# Designing a minibinder for a β-sheet site on elongation factor P

The target, bacterial elongation factor P, poses a problem of mixed chemistry. Its site, built mostly from strands, sets greasy and aromatic side chains (L74, Y75, Y82, M84, Y89) beside charged ones (D72, E108, K111). A binder must cover the first group without leaving the second buried and unpaired.

Target sequence: MVSASEIRVGQIIKLKGALWKVIEAEVKARTAQFSSHTYIKLQNLKTFHTMELRVSPEEKFEDVEVEQIEMDYLYTDGKNFYFMHPETYEQFEIPSSMIGEFKDFLKEGMKVKIEVYEGNPIGVVIPESVELKVVSTGSGIRGDSDATWKSATLENGMEILVPQFIKEGDIVKVSPRTKEYIERVSK

Starting binder: GRERDAEIAKKLQERLQREYPDSKVKVAVFYIPEGPIYVVYMRDPDGSLSIHHLDKEEALKILQ

The predicted pose of the binder on its target:
């Protein structure tokens, strides 16, 4: 049980027999004599429908303990993505909707944290960065006195903007959320 | 059919596990319109992992 004031974005709660992910949470103060309340926006993990709650900060919710298990990526048929538990060797099927655009960053054997509740996958933890090899760079803006960016094609087929010092063969960190260059991986 | 394809996956796993007794070998079969895909998961003693995707022809060639 957690109070509304303790709830954080990303946390999973059980409400009326369903699992919900907290996508927004804030305390809204009122002027004058009125008590504050907590605003919480939830997303249903099965239907993806959202719901907004305005409750007292003391309101209690059933929080769910979710295991995060690093699993090895095996295979996809495009609809489902298959992972293997590294200790039990059980296979887990993750639908494409749960992976989202992160699917473009998956490489065979890549370790991915899977959120598991009562033996069932309920989500995927998107890492802050993924390392990808640069396979080519395009013509950058030349002659510009300011810092300039040039196009680079990565091993997964993505095209991103990188600093001019990035060369073919370099490994770069890319954010799966923004699809932007973060930094070059040092030698 | 699928029963035979699953048997191929089992035999492939047994054969590779015998050839690499110090490694952990698992073989999974997945079905696509083009036919079965055999995914070989192999973890070596040093902790390194390899994953190989084989079509039916490739899997049968290993079993010969």
């Amino acid at each position: 049980m957690v109070s509304a004031s303790e709830i954080r974005v990303g946390q999973i709660i059980k409400l009326k027999g369903a699992l919900w992910k907290v996508i927004e949470a804030e305390v809204k103060a009122r002027t004058a004599q009125f008590s504050s309340h907590t605003y919480i926006k939830l997303q249903n993990l099965k239907t993806f429908h959202t719901m907004e709650l305005r409750v007292s900060p003391e309101e209690k919710f059933e929080d769910v303990e979710v295991e995060q298990i690093e699993m090895d990526y095996l295979y996809t048929d495009g609809k489902n993505f298959y992972f293997m538990h590294p200790e039990t060797y059980e296979q887990f099927e993750i639908p494409s909707s749960m992976i989202g655009e992160f699917k473009d960053f998956l490489k065979e054997g890549m370790k991915v944290k899977i959120e598991v509740y009562e033996g069932n996958p309920i989500g995927v933890v998107i890492p802050e960065s993924v390392e990808l090899k640069v396979v080519s760079t395009g013509s950058g803006i030349r002659g510009d006195s300011d810092a300039t960016w040039k196009s680079a094609t990565l091993e997964n087929g993505m095209e991103i903007l990188v600093p001019q010092f990035i060369k073919e063969g370099d490994i770069v960190k890319v954010s799966p959320r923004t699809k932007e260059y973060i930094e070059r991986v040092s030698k | 059919g699928r029963e035979r394809d699953a048997e191929i996956a089992k035999k492939l796993q047994e054969r590779l596990q015998r050839e690499y007794p110090d490694s952990k070998v698992k073989v999974a079969v997945f079905y696509i319109p083009e036919g079965p895909i055999y995914v070989v998961y192999m973890r070596d003693p040093d902790g390194s992992l390899s994953i190989h995707h084989l079509d039916k022809e490739e899997a049968l060639k290993i079993l010969q």

The binder has 64 residues, so any higher residue number belongs to the target, and every swap is in the binder. All structures and effects on binding are computed, with predicted interfaces standing in for measurements. Each mutant is built on and compared with the reference, the best design so far, which is initially the starting binder.

## V29I+F30R+L60E

This mutant scores far below the reference, and no reliable complex emerges. Strand residue F30 had rested against target Y75 and Y82, while V29 and helical L60 had no lasting contact. Trading the ring for a charge is the natural suspect, but the other swaps could disturb the fold.

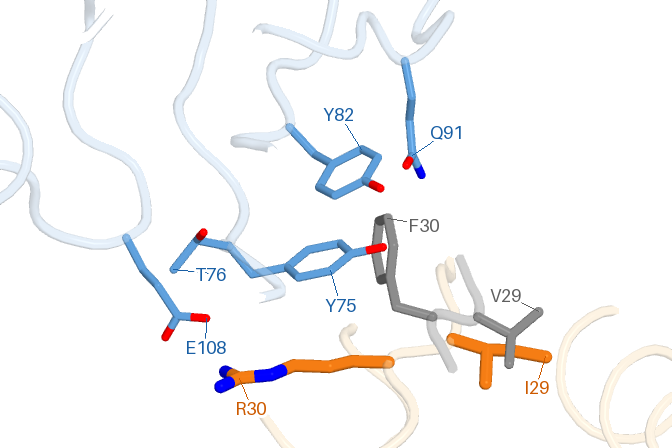
F30R and V29I near target Y75 and Y82, with old side chains gray, new ones orange and target residues blue. These views use one predicted model apiece and draw its polar contacts as dashes; some don't hold up in repeat predictions, and the text doesn't count them.

## K24F+K26V+Y41V+R43Y

The modelled interaction gets weaker. On the binder's strands, F24 adds M84 to its Y89 contact, while V26 keeps M84 but loses Y89. V41 retains only L74, giving up M84, Y89 and the hydrogen bond to D72. Y43 replaces arginine's salt bridge to D72 with a hydrogen bond and meets M84 and Y89. The new rings apparently fail to repay these losses.

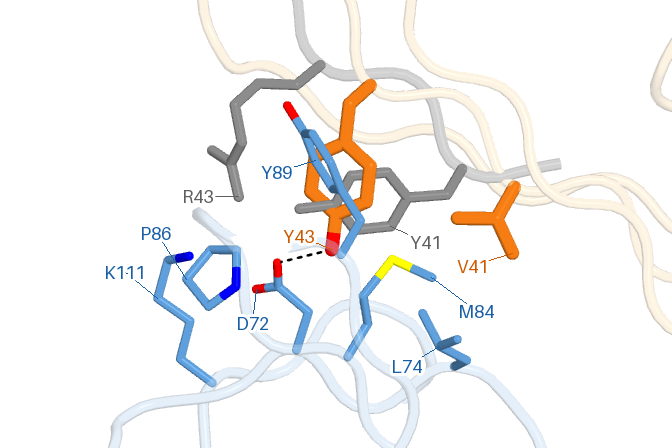
R43Y and Y41V with target D72, L74, M84 and Y89.

## I32T+R43Q+H53N

Computed binding drops sharply, leaving the binder's placement uncertain. Loop residue I32 only grazed Y75 and D77. R43 paired with D72, and strand residue H53 lay against Y75 while hydrogen-bonding to E108 and the L74 backbone. Polar links change at both positions, so neither swap can be singled out.

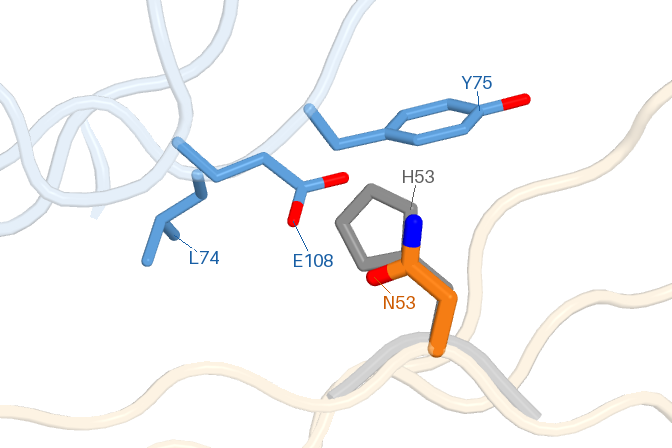
H53N, overlaid on the reference pose, with target L74, Y75 and E108.

## D5N+F30K+M42I

The mutant ranks much lower, with no trustworthy docking. Helical D5 and strand residue M42 had no steady hold on the target. That points toward F30K, since a flexible, charged lysine is a poor substitute for a flat ring against Y75 and Y82.

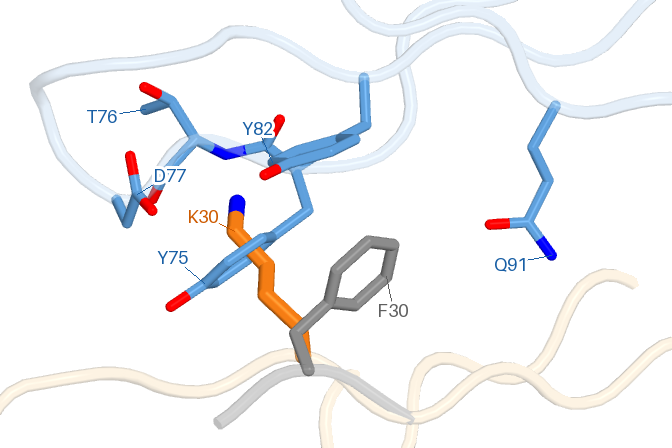
F30K, overlaid on the reference pose, with target Y75 and Y82.

## F30R

Alone, F30R is predicted to impair binding severely, and the complex becomes ill-defined. This swap is therefore enough to cause a collapse. Arginine can stack on aromatic rings, but desolvating its charge beside Y75 and Y82 probably costs more than stacking returns.

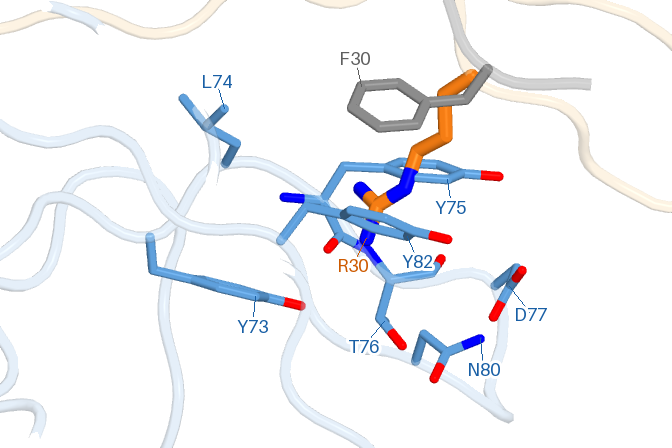
F30R, overlaid on the reference pose, with target L74, Y75 and Y82.

## K24E+A28P+F30R+Y41F

These swaps score far below the reference and give no dependable structure. K24 had touched Y89, and loop residue A28 had brushed Q91. Y41F removes the hydroxyl that bonded to D72. With F30R present, however, we learn little about the others.

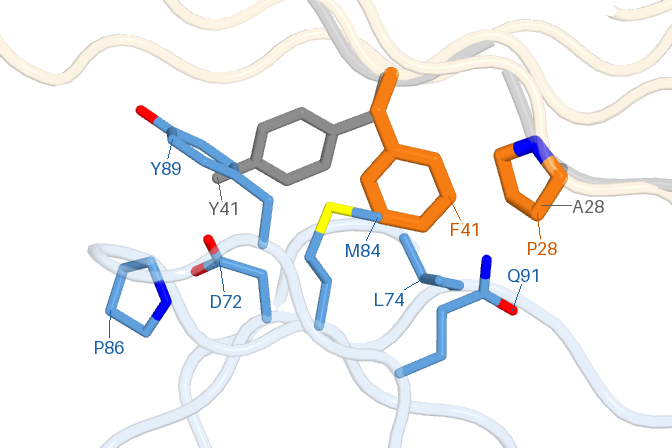
Y41F and A28P, overlaid on the reference pose, with target D72, M84 and Q91.

## K26S+I32W+I51V

Predicted binding falls steeply, and the binder finds no settled position. K26 had lain across M84 and Y89, and strand residue I51 against L74 and E108. Shortening both may leave gaps, while tryptophan could crowd the loop near Y75.

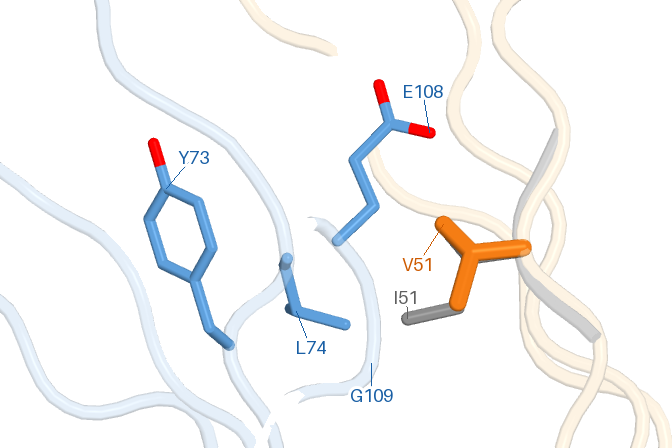
I51V, overlaid on the reference pose, with target L74 and E108.

## F30P

Proline ranks lower, though the loss is milder than with arginine. P30 still meets Y75 but no longer reaches Y82. A small nonpolar ring seems to preserve part of the contact, although proline also lacks the backbone NH that strands use for pairing.

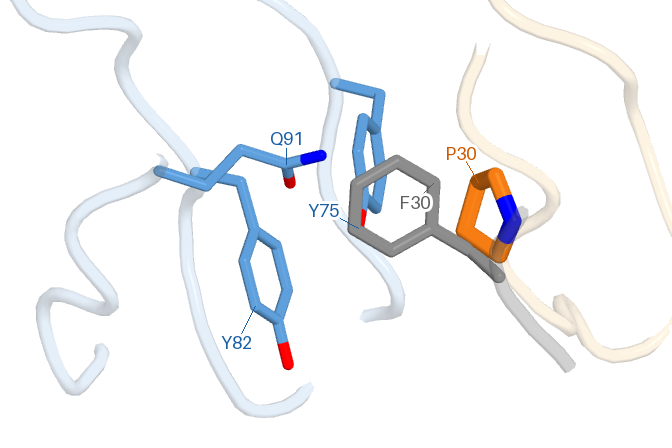
F30P with target Y75, Y82 and Q91.

## K24E+F30R+I32E+Y41F

The modelled interaction is much weaker, and its geometry is unreliable. Glutamate replaces K24 beside Y89 and I32 near the acidic D77, and Y41 loses its hydroxyl. F30R could account for the result without any of these.

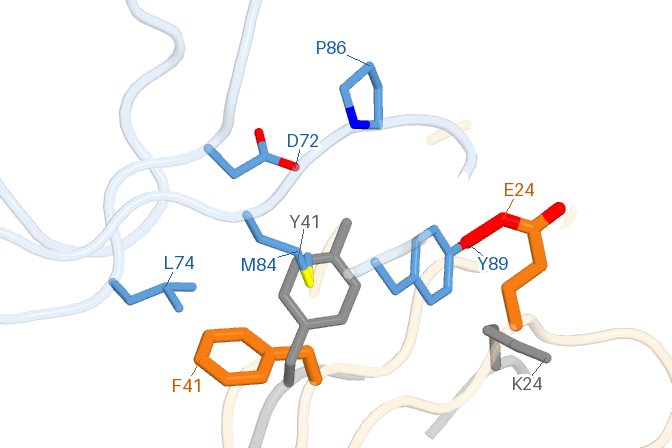
Y41F and K24E with target D72, M84 and Y89.

## F30R+I32E+Y38F

Computed binding goes far down, with no clear binding mode. Strand residue Y38 had no regular target partner, and I32 was peripheral. Neither swap offsets the removal of F30 from Y75 and Y82.

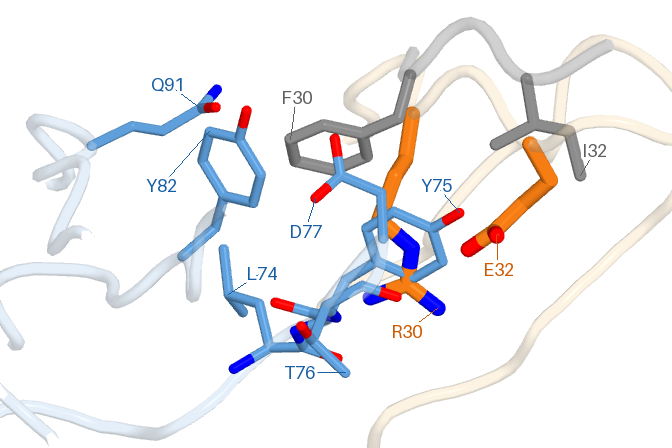
F30R and I32E, overlaid on the reference pose, with target Y75, D77 and Y82.

## R43Y

This single swap scores far below the reference and leaves the arrangement in doubt. It removes the salt bridge to D72, although it also removes a like charge near K111. The stiff ring may fit poorly beside Y41, since the earlier mutant that paired Y43 with the smaller V41 did still dock.

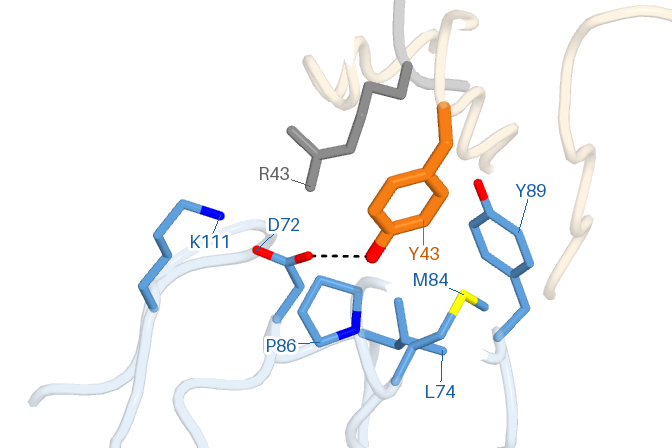
R43Y with target D72, Y89 and K111.

## Y41R

Arginine here is predicted to impair binding heavily, and no convincing complex forms. Y41 both hydrogen-bonded to D72 and covered L74, M84 and Y89. Arginine could in principle pair with D72, but it likely suits those nonpolar neighbours poorly.

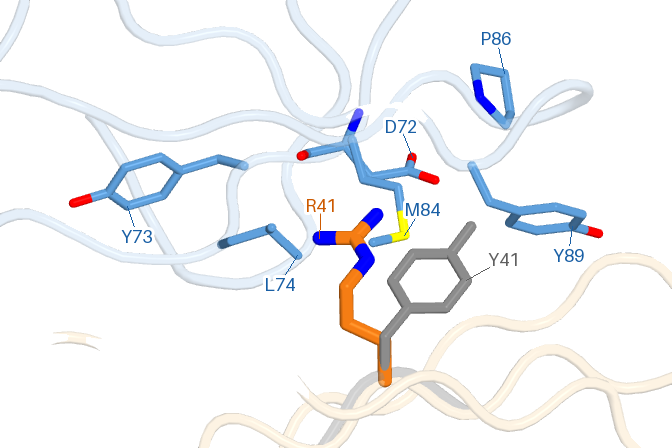
Y41R, overlaid on the reference pose, with target D72, L74, M84 and Y89.

## M42R+I51L+D55N

The mutant scores above the reference and replaces it. L51 keeps isoleucine's contacts with L74 and E108 and adds G109, perhaps because leucine branches farther from the backbone. Neither R42 nor loop residue N55 steadily engages the target, but indirect effects are possible, so the credit belongs to the set.

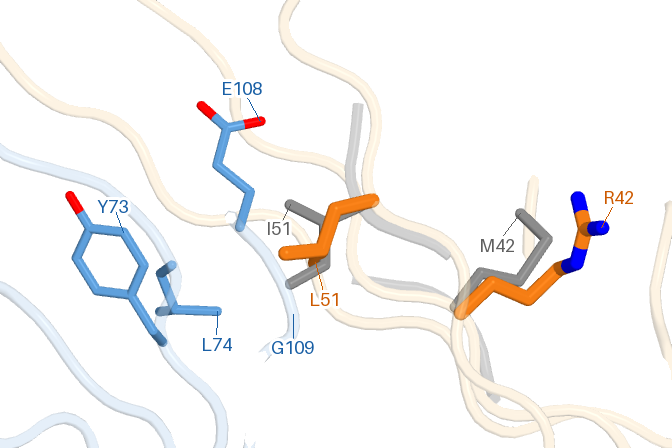
I51L and M42R with target L74, E108 and G109.

## Q13E

Computed binding goes up, and Q13E joins the reference. This helix position has no persistent target contact before or after the swap, and elsewhere H53 loses its hydrogen bond to the L74 backbone. The contacts do not explain the gain.

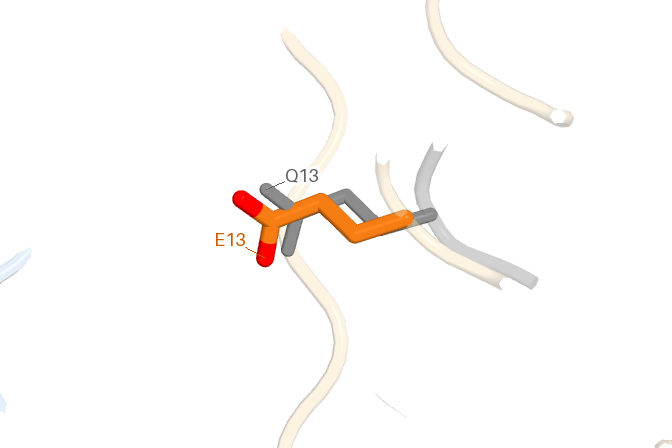
Q13E, with no target residue close enough to be drawn.

## E19K+F30R+Y41R+L51I

This combination ranks far lower and cannot be placed with any certainty. Helical E19 had no stable target contact, and L51I restores the original residue beside L74 and E108. F30R and Y41R were each severely damaging alone, so losing both rings probably dominates.

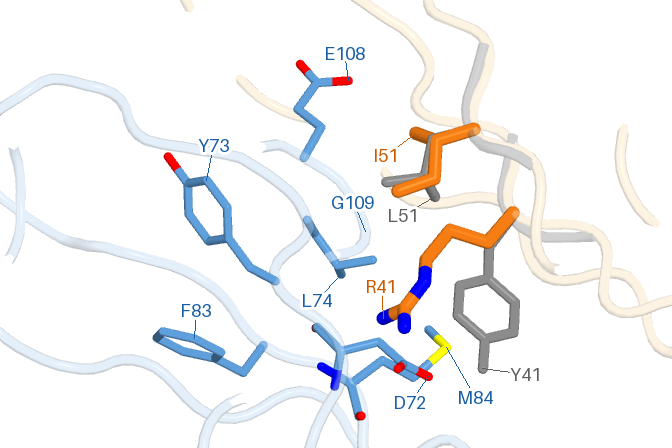
Y41R and L51I, overlaid on the reference pose, with target D72, L74, M84 and E108.

## A28P+I32T+H53Y+K61E

These swaps are predicted to improve binding, and the mutant becomes the reference. P28 sits against M84, where alanine only skimmed Q91. Y53 restores the hydrogen bond to the L74 backbone and stays against E108, though histidine's Y75 contact and E108 hydrogen bond go. T32 remains marginal, and helical E61 has no steady partner. Meanwhile F30 gains L74 as L51 loses it. Better nonpolar coverage and the backbone bond may both help, but no swap is isolated.

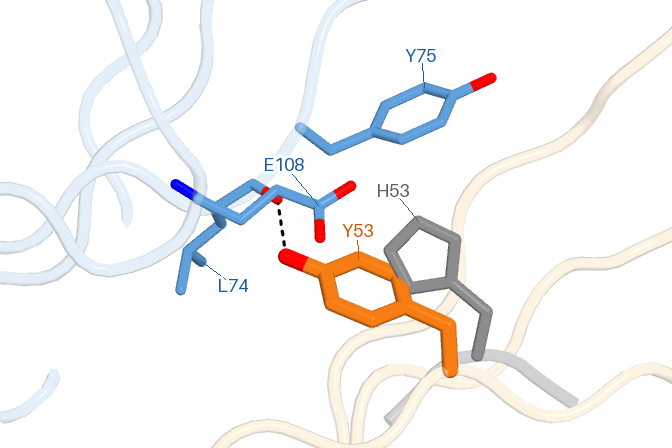
H53Y with target L74, Y75 and E108.

## R43Q

The mutant scores about level with the reference, which is retained. Q43 gives up the D72 salt bridge and sheds the like charge near K111. It instead leans on Y89 and hydrogen-bonds to that residue and the P86 backbone. The exchanges appear to balance, so the salt bridge is replaceable in this background.

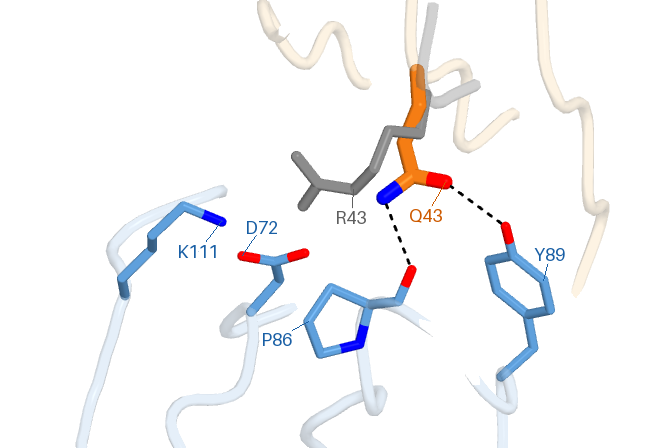
R43Q with target D72, P86, Y89 and K111.

## What this target wants from a binder

The best design carries Q13E+A28P+I32T+M42R+I51L+H53Y+D55N+K61E. It ranks far above the start, and its interface is predicted with confidence.

Final binder: GRERDAEIAKKLEERLQREYPDSKVKVPVFYTPEGPIYVVYRRDPDGSLSLHYLNKEEALEILQ

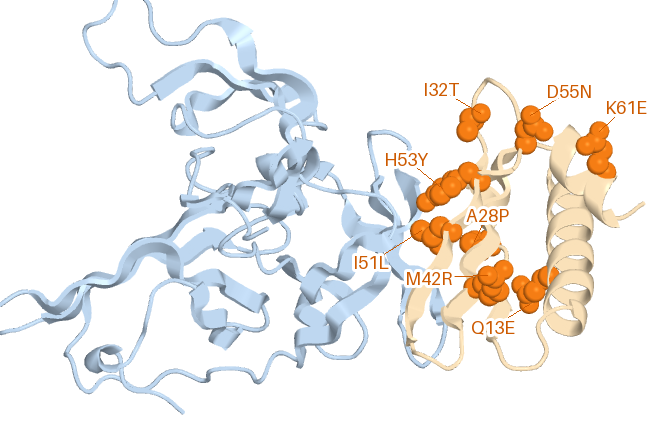
The final complex, with the target pale blue, the binder pale orange and side chains that differ from the start as orange spheres.

The predictions favor keeping aromatic rings at binder positions 30 and 41. F30 covers target L74, Y75 and Y82, while Y41 spans L74, M84 and Y89 and hydrogen-bonds to D72. Position 43 does best with a flexible polar side chain, either arginine facing D72 or, in the final background, glutamine facing P86 and Y89.

Around these, the favored design places the long lysines K24 and K26 against Y89, K26 and P28 against M84, and L49 against D72 and G109. L51 and Y53 lie along E108, with Y53 bonding to the L74 backbone. The support for P28, L51 and Y53 comes only from combined swaps.

The clearest things to avoid are arginine at 30 or 41, proline at 30, and tyrosine at 43 next to Y41. Combinations that put lysine at 30, or shorten side chains at 26, 41, 51 or 53, are also disfavored in the predictions.